The target is a thioredoxin family protein from Leeia.

Target sequence: MFRIPSLTAVLLTLPLWLMSQMAHALEIKPYSAATLQTLQAEGKPVAVHFHADWCPTCRAQSLSFQAMKQDTQLKDVTLLVANYDTEAALKQRMQIRAQSTVVVFRGKHETARQGGYTEVAPLKTALLTAVAH

Starting antibody Fv, numbered sequentially along each chain: VH: EVQLVESGGGLVQPGGSLRLSCAASGYTFSSYVINWVRQAPGKGLEWVGWISFSSGKKTYAADFKRRFTFSLDTSKSTAYLQMNSLRAEDTAVYYCAKTSSGLYSRKDFKIVWGQGTLVTVSS VL: DIQLTQSPSSLSASVGDRVTITCSASQDIGNLLNWYQQKPGKAPKVLIYFASWLDSGVPSRFSGSGSGTDFTLTISSLQPEDFATYYCQQHHGTPYTFGQGTKVEIK

Modelled complex:
Amino acid sequence: MFRIPSLTAVLLTLPLWLMSQMAHALEIKPYSAATLQTLQAEGKPVAVHFHADWCPTCRAQSLSFQAMKQDTQLKDVTLLVANYDTEAALKQRMQIRAQSTVVVFRGKHETARQGGYTEVAPLKTALLTAVAH
Amino acid sequence: EVQLVESGGGLVQPGGSLRLSCAASGYTFSSYVINWVRQAPGKGLEWVGWISFSSGKKTYAADFKRRFTFSLDTSKSTAYLQMNSLRAEDTAVYYCAKTSSGLYSRKDFKIVWGQGTLVTVSS
Amino acid sequence: DIQLTQSPSSLSASVGDRVTITCSASQDIGNLLNWYQQKPGKAPKVLIYFASWLDSGVPSRFSGSGSGTDFTLTISSLQPEDFATYYCQQHHGTPYTFGQGTKVEIK
């Protein structure tokens, strides 16, 4: 006996599929040592943005990163936002001399380091260095 | 609308001290920076340093580190520049400038300057 | 320290002229450059952030361009209120520094 699936079942599958597609863009998260270690151990593309609320350059960069959240070329990249004023151990280990620095990794390998650029194009270029072609 | 008013300028002898105030009025964003900039008569602009209202972090140009000190009174939305061991070359109009940044668009970025206060160092 | 050199130091122009002012940095500063206008007896006023971001309320005849070491402020059609001194300022590294200024005078 053939059964016709209900309209309710079709509607439930569409929302879940759309949510899955949106989750594959640039992820922006607070820095934690555990999160960075996990992503690097997994060989994942990850960047660290050294941010301070008093820093206009950092705020301008954040606007550009927010614009990238829908960019599918960055679907596997995670951006970790580190507090420049409080992350002393991280700054020393990565030799961070200035706020607004972005350091990019493919796994444990640093692929780019950039300061002084706030526009989408140069920032996206830096993030893409972590992405395999 | 944000306004900045500098005060405390005047005539002082070499080796003297002055404290400049930079009072902010109107609606202000809590996470902002005050830059101090000076301009000697007929000369260009020279950065003295900045102080953050949110963190209290300070940075000075090297020539001023030993003689100039920034401080805040956050309850009065006022920044201070304490100037000690003043020299004739410190004669200038001293400006404060507030830099604030928005969360949502580049139109939320603002730099507001005060009118300046004159410091004259002369015997 | 990062040195900024403006060119020219002064110029004379007529209302309606296209005016171009350059600022050269002694090292790569990305796009971390602001432009200011200052009239005699007044405080500076920001025109442009981050090399190219026009401040709100600034007329669209003003534009900025450049990155790295070479930057340009352009006034597409000079107006009477545009006669002033213009400064570039970098905020890439401390100490922050200004160019020496460019005085734009009526013919």

Every structure and every change in binding described here is a prediction, not a measurement.

Design 1 makes VH Leu103Phe in CDR-H3, where the leucine only grazes Arg59 and Leu63 on a target helix. In the model, the mutation renders the binder stickier toward the target, and this design becomes the baseline. The phenylalanine lies against target Pro56, Arg59, Ala60 and Leu63, and its backbone hydrogen-bonds to that arginine. Nearby, VH Ser101 shifts toward target Asp53, Trp54 and Pro56, while VH Phe109 gives up target Arg59 and Ala60. The broad ring probably covers this helical face better than leucine can.

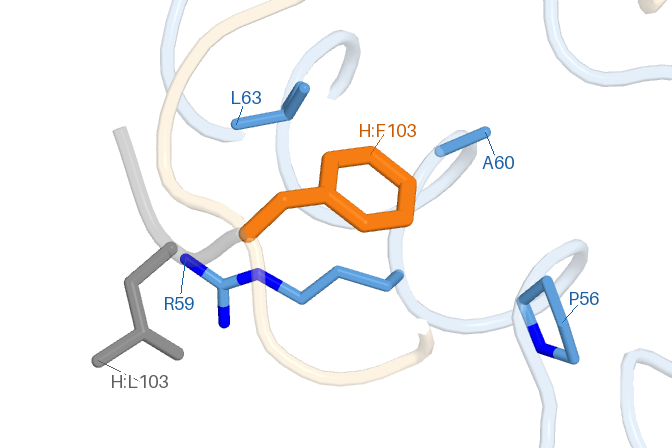
VH Leu103Phe, with the old side chain in gray, the new one in orange, and target Pro56, Arg59, Ala60 and Leu63 in blue. The close-ups each come from a single predicted structure, whose polar contacts are dashed; the text goes by what most predictions agree on, which may be fewer bonds.

Design 2 makes VL His92Gln in CDR-L3, where the histidine lightly touches target loop residues Gly115 and Gly116 or, more exactly, the end of a strand and the loop that follows it. The short version: worse predicted binding, so the histidine stays. Glutamine keeps only a faint contact with target Gly116. A flat ring may fit this glycine-rich surface better than a flexible amide.

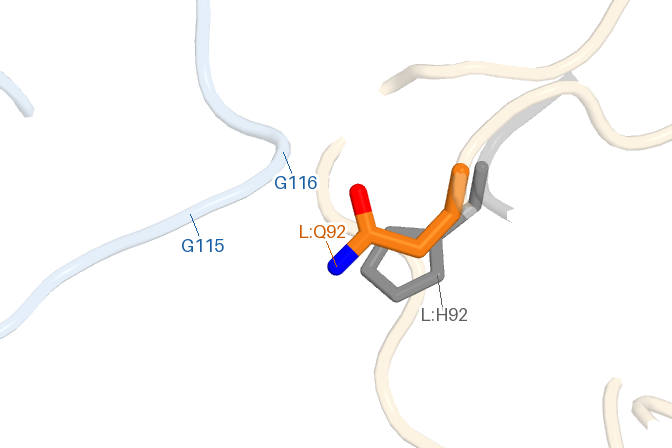
VL His92Gln beside target Gly115 and Gly116.

Design 3 makes VL Gly93Asp at a CDR-L3 position with no stable target contact. The sequence containing it is predicted to bind with about the same tightness, and the baseline stands. Aspartate finds no partner either, which probably explains why the added charge matters so little.

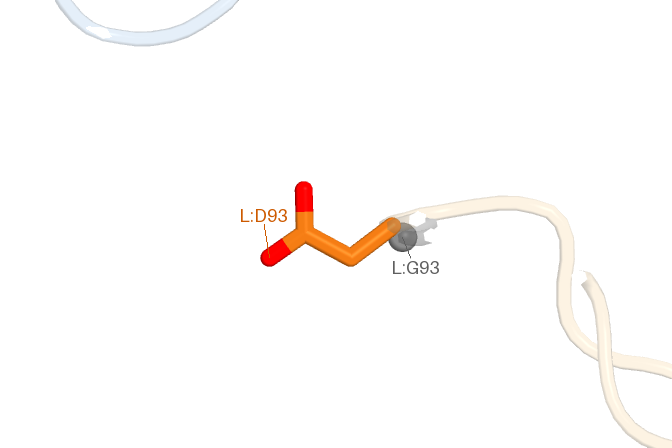
VL Gly93Asp, with no target residue near enough to draw.

Design 4 makes VH Val33Ser + Tyr104Glu. The valine, in CDR-H1, rests on target Trp54, and the tyrosine, in CDR-H3, brushes target Arg59 and Leu63. Against the baseline, the variant is predicted to bind tighter, and both mutations are carried forward. VH Ser33 has no lasting contact and VH Glu104 only skims target Leu63. VH Thr99 also leaves target Pro56, and VH Ser101 loses its hydrogen bond to the target Asp53 backbone. These contacts do not explain the gain. A negative charge near target Arg59 may help, but neither mutation can be credited alone.

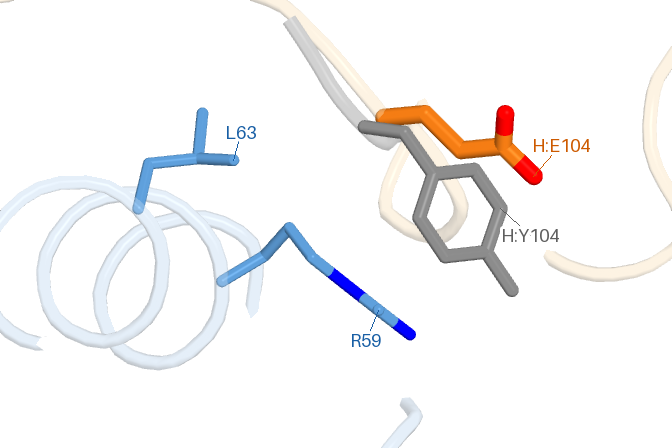
VH Tyr104Glu beside target Arg59 and Leu63.

Design 5 makes VH Lys57Tyr + Phe103Met. The lysine, in CDR-H2, lies along target Trp54, while the phenylalanine covers target Pro56, Arg59, Ala60 and Leu63. Computed for this pair: much weaker binding, and neither mutation is kept. The tyrosine still meets target Trp54, but the methionine barely reaches target Arg59. Contacts gained by VH Ser52, Thr99 and Ser101 do not compensate. Uncovering the helix is a likely cause, though the tyrosine may share the blame.

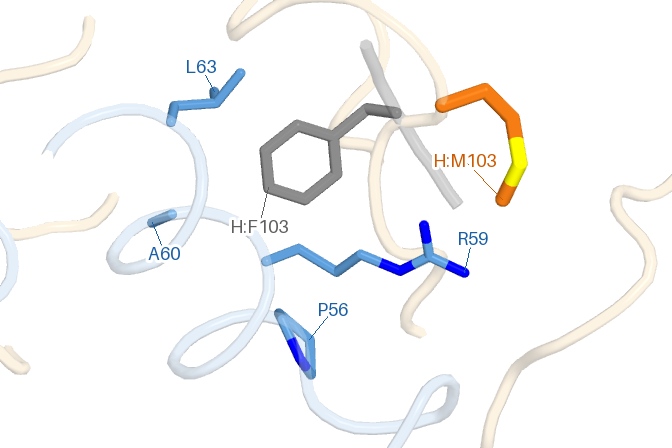
VH Phe103Met with target Pro56, Arg59, Ala60 and Leu63.

Design 6 makes VL Gly30Gln + Asn31His in CDR-L1. The glycine sits at the edge of target Gly116 and Tyr117. The asparagine forms a backbone-to-backbone hydrogen bond with target Gly116 and bonds to both the backbone and side chain of target Thr118. As modelled, the pair leaves the binder far less sticky, and it is dropped. The complex cannot be placed reliably, so its contacts are unknown. Histidine may fail to reproduce the asparagine's bonding geometry, or replacing the glycine may distort the loop.

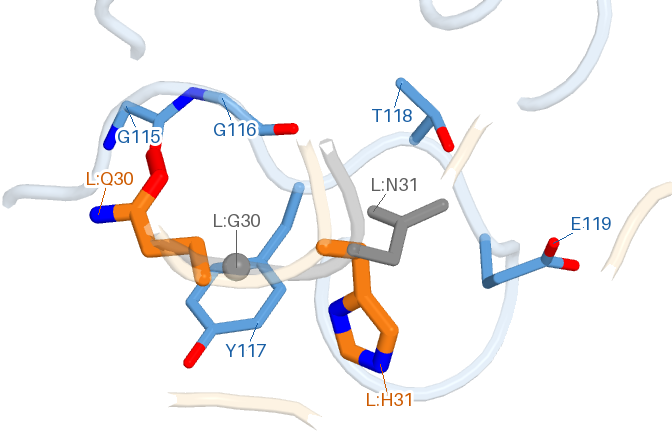
VL Gly30Gln + Asn31His with the target stretch from Gly115 to Glu119.

Design 7 makes VL Leu32Phe + His92Arg. The leucine, in CDR-L1, sits against target Thr57 and Gly116, and the histidine grazes target Gly115 and Gly116. In short, expect far worse binding; the baseline holds. No trustworthy arrangement of the complex emerges. Both replacements are larger and lie near the same target glycine, so crowding is plausible, but their effects cannot be separated.

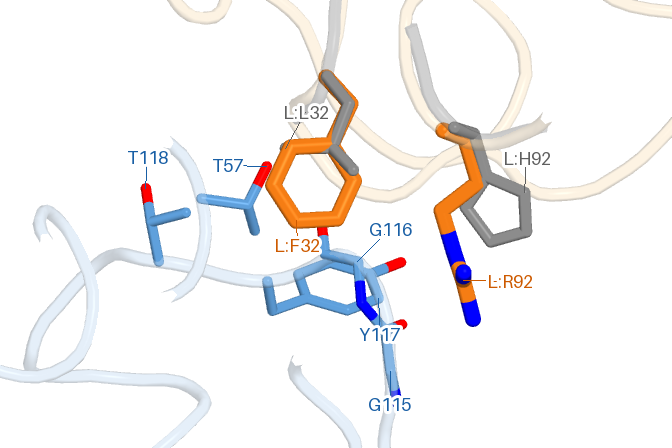
VL Leu32Phe + His92Arg laid onto the earlier design's pose, with target Thr57 and Gly115 to Thr118.

Design 8 makes VH Ser101Arg in CDR-H3, where the serine nestles against target Trp54 and Pro56. The sequence containing it is predicted to bind more loosely, so the serine stays. Arginine reaches target Asp53 and Trp54 but loses target Pro56, and it forms no salt bridge with the aspartate. A small side chain seems to fit this spot better.

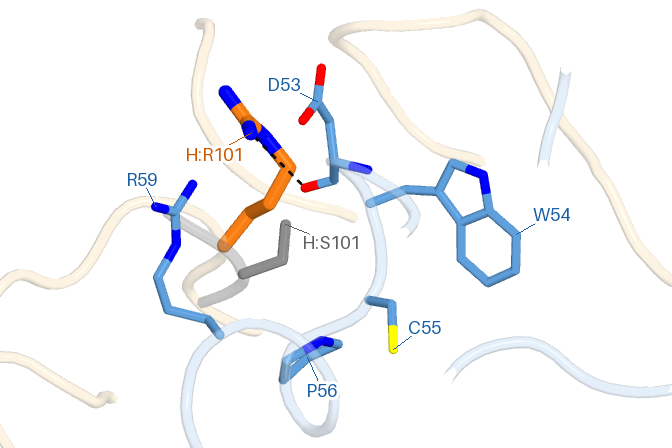
VH Ser101Arg among target Asp53, Trp54, Cys55, Pro56 and Arg59.

Design 9 makes VH Lys57Trp, replacing the CDR-H2 lysine that leans on target Trp54. Set against the baseline, the variant binds more weakly in the model and is not kept. The new ring touches target Trp54 and Asp85 and hydrogen-bonds to the latter, while VH Thr99 and Ser101 regain contacts. Those additions do not account for the decline. One possibility is that a positive charge near target Asp85 is worth more than the extra packing.

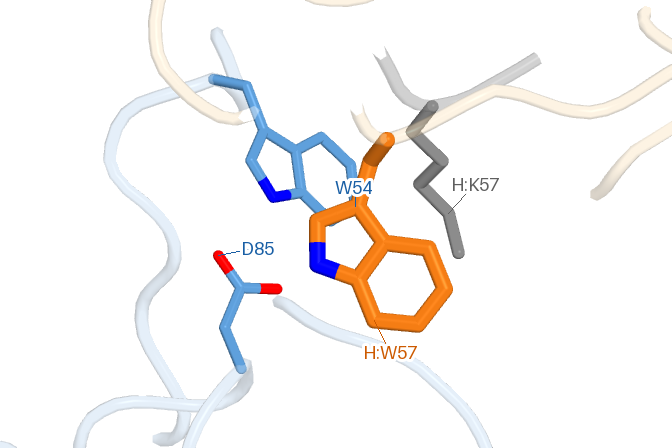
VH Lys57Trp with target Trp54 and Asp85.

Design 10 makes VH Phe103Leu + Glu104Tyr, restoring the starting CDR-H3. The phenylalanine spans target Pro56, Arg59, Ala60 and Leu63, and the glutamate just reaches target Leu63. Computed for this reversal: weaker binding, leaving the baseline in place. Leucine packs only against target Arg59, and tyrosine remains marginal. VH Phe109 recovers target Arg59 and Ala60, but VH Ser101 loses target Trp54. This agrees with the value of the ring in design 1, though losing the charge may also contribute.

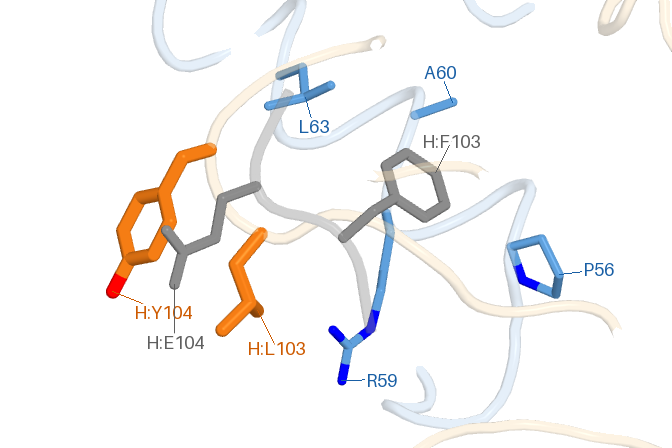
VH Phe103Leu + Glu104Tyr with target Pro56, Arg59, Ala60 and Leu63.

Design 11 makes VH Ser55Phe + Phe103Leu. The serine, in CDR-H2, has a glancing contact with target Trp54, and VH Phe103 covers the target helix from Pro56 to Leu63. In the prediction, the pair makes the binder less sticky, and it is set aside. VH Phe55 meets target Asp85, while the leucine again holds only target Arg59. Among other shifts, VH Ser101 leaves target Trp54 and VL Asp28 stops packing against target Tyr117. A ring added in CDR-H2 apparently does not replace the one lost from CDR-H3, although its own effect is unknown.

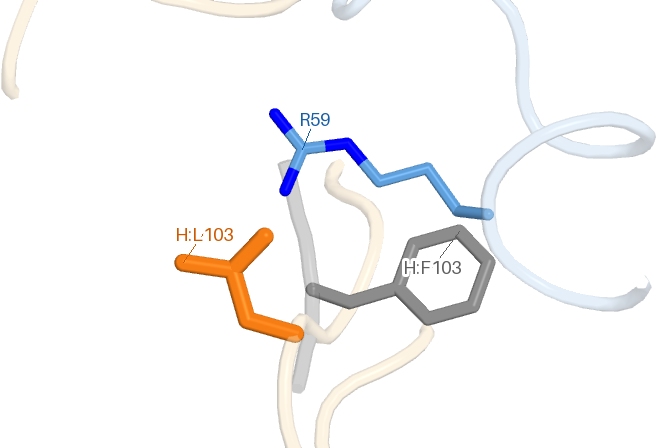
VH Phe103Leu beside target Arg59, with the old binder laid onto the new pose.

Design 12 makes VL Thr94Met in CDR-L3, where the threonine has no persistent contact with the target. The short version: likely no change in predicted binding, so the threonine remains. Methionine does not engage the target either. Like VL position 93, this site appears to lie outside the working interface.

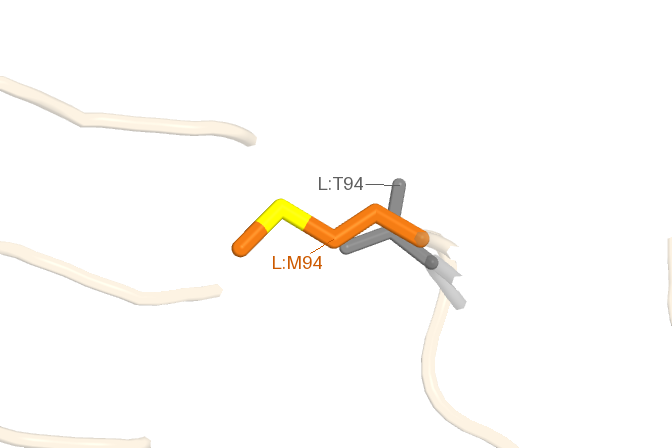
VL Thr94Met, with no target residue close enough to show.

Design 13 makes VH Phe103Pro, exchanging the ring that rests on target Pro56, Arg59, Ala60 and Leu63. The sequence containing it is expected to bind more loosely, and the phenylalanine is retained. Proline only brushes target Arg59 and Leu63. VH Phe109 picks up target Arg59 and Ala60, while VH Ser101 loses target Trp54. Proline is probably too short to cover the helix and may also constrain the loop.

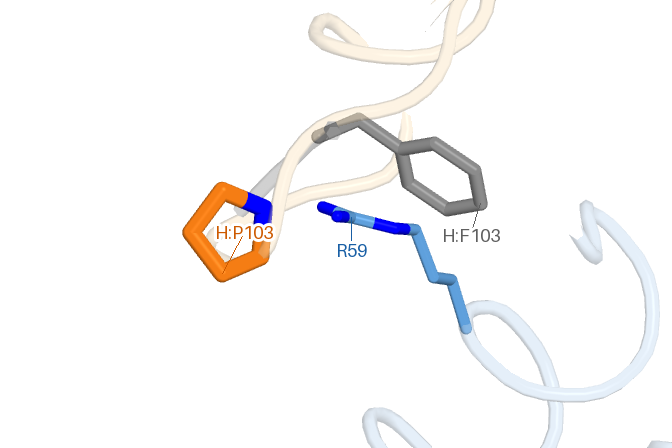
VH Phe103Pro beside target Arg59, with the old binder laid onto the new pose.

Design 14 makes VL Trp53Tyr in CDR-L2, where the tryptophan touches target Ala60 and hydrogen-bonds to target Glu119. Variant and baseline are predicted to bind about the same, so the baseline is unchanged. Tyrosine keeps the hydrogen bond and lies against the glutamate. It gives up target Ala60, but VH Arg106 now packs there and bonds to that residue's backbone. The losses and gains seem to balance.

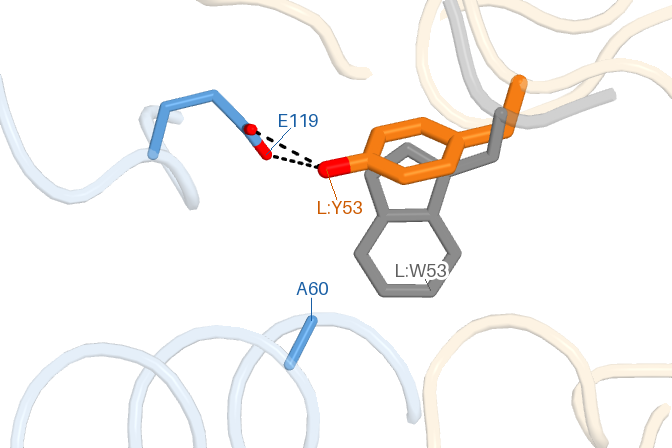
VL Trp53Tyr with target Ala60 and Glu119.

Design 15 makes VL Leu32Pro + Trp53Tyr. The leucine contacts target Thr57 and Gly116, and the tryptophan contacts target Ala60 and Glu119. Computed for this pair: tighter binding, and both mutations enter the baseline. Proline keeps only target Gly116, and tyrosine again bonds to target Glu119. VH Lys57 gains a salt bridge to target Asp85, and VH Arg106 hydrogen-bonds to target Ser64 and the target Ala60 backbone. Because the tyrosine alone is neutral, the gain points to the proline, by itself or in combination. It may stiffen CDR-L1 or free enough room for the Fv to settle differently.

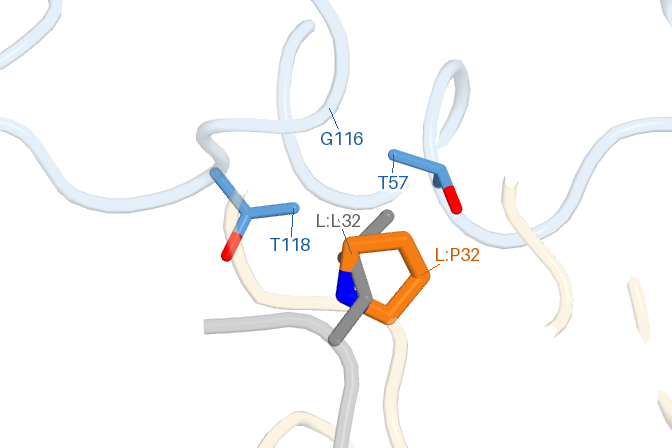
VL Leu32Pro with target Thr57, Gly116 and Thr118.

Design 16 makes VH Ser55Ile + Phe109His. The serine skims target Trp54, and the phenylalanine, in CDR-H3, rests on target Pro56. In the model, these mutations render the binder far less sticky, and neither is adopted. There is no dependable pose to inspect. A polar histidine may weaken the packing around the target proline, or the branched isoleucine may crowd CDR-H2; the pair does not tell which.

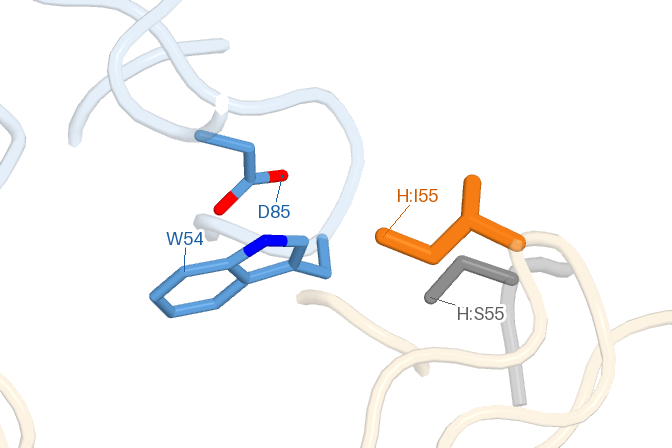
VH Ser55Ile with target Trp54 and Asp85.

Design 17 makes VH Ser52Arg + VL Phe50Arg. The serine, in CDR-H2, lightly touches target Trp54, while the phenylalanine, in CDR-L2, bridges target Pro56, Thr57, Ala60 and Thr118. In brief, predicted binding is far worse, and the baseline stands. The binder's position is too uncertain to assign contacts. Putting a charge in place of a well-packed ring is probably costly, though the bulky VH arginine could also interfere.

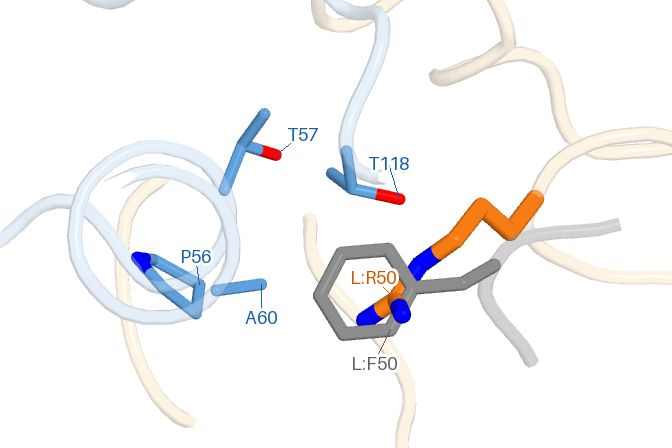
VL Phe50Arg with target Pro56, Thr57, Ala60 and Thr118.

The best overall is design 15, which is predicted to bind far better than the starting Fv and has a confidently modelled interface. It carries VH Val33Ser + Leu103Phe + Tyr104Glu and VL Leu32Pro + Trp53Tyr.

Final sequence: VH: EVQLVESGGGLVQPGGSLRLSCAASGYTFSSYSINWVRQAPGKGLEWVGWISFSSGKKTYAADFKRRFTFSLDTSKSTAYLQMNSLRAEDTAVYYCAKTSSGFESRKDFKIVWGQGTLVTVSS VL: DIQLTQSPSSLSASVGDRVTITCSASQDIGNPLNWYQQKPGKAPKVLIYFASYLDSGVPSRFSGSGSGTDFTLTISSLQPEDFATYYCQQHHGTPYTFGQGTKVEIK

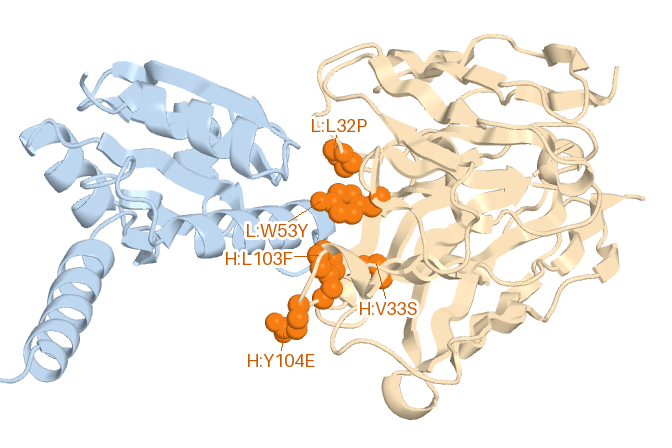
The whole final complex, with the target in pale blue, the binder in pale orange and the side chains that differ from the start as orange spheres.

The predictions favor aromatic cover over the target helix from Pro56 to Leu63. The clearest case is VH Phe103, since every design that exchanges it for leucine, methionine or proline fares worse. VL Phe50 and VH Phe109 share that surface and look worth keeping, although each is changed only as part of a pair. Around target Trp54, the favored arrangement is the untested VH Trp50, a small residue at VH 101, and a lysine at VH 57 that can also reach target Asp85.

Along target Gly115 to Glu119, the predictions favor compact residues and well-placed hydrogen bonds. VL Asn31 bonds to target Gly116 and Thr118, VL Asp28 bonds to target Tyr117, and VL Pro32 rests on target Gly116. VL His92 meets target Gly115 and bonds through its backbone to target Gln99. At VL 53, an aromatic hydrogen-bond donor suits target Glu119. Complementary charges complete the final model, with VH Glu104 paired to target Arg59 and VH Arg106 to target Glu119, though neither bridge is tested alone.

The predictions discourage arginine at VH 101, aromatics at VH 57, glutamine at VL 92, and paired mutations that add bulk near the target glycines or put polar residues in place of the central rings. The mutations tried at VL 93 and 94 offer nothing. Added contacts alone are a poor guide: what the predictions favor is a covered helix, with the hydrogen bonds and charge pairs around it left intact.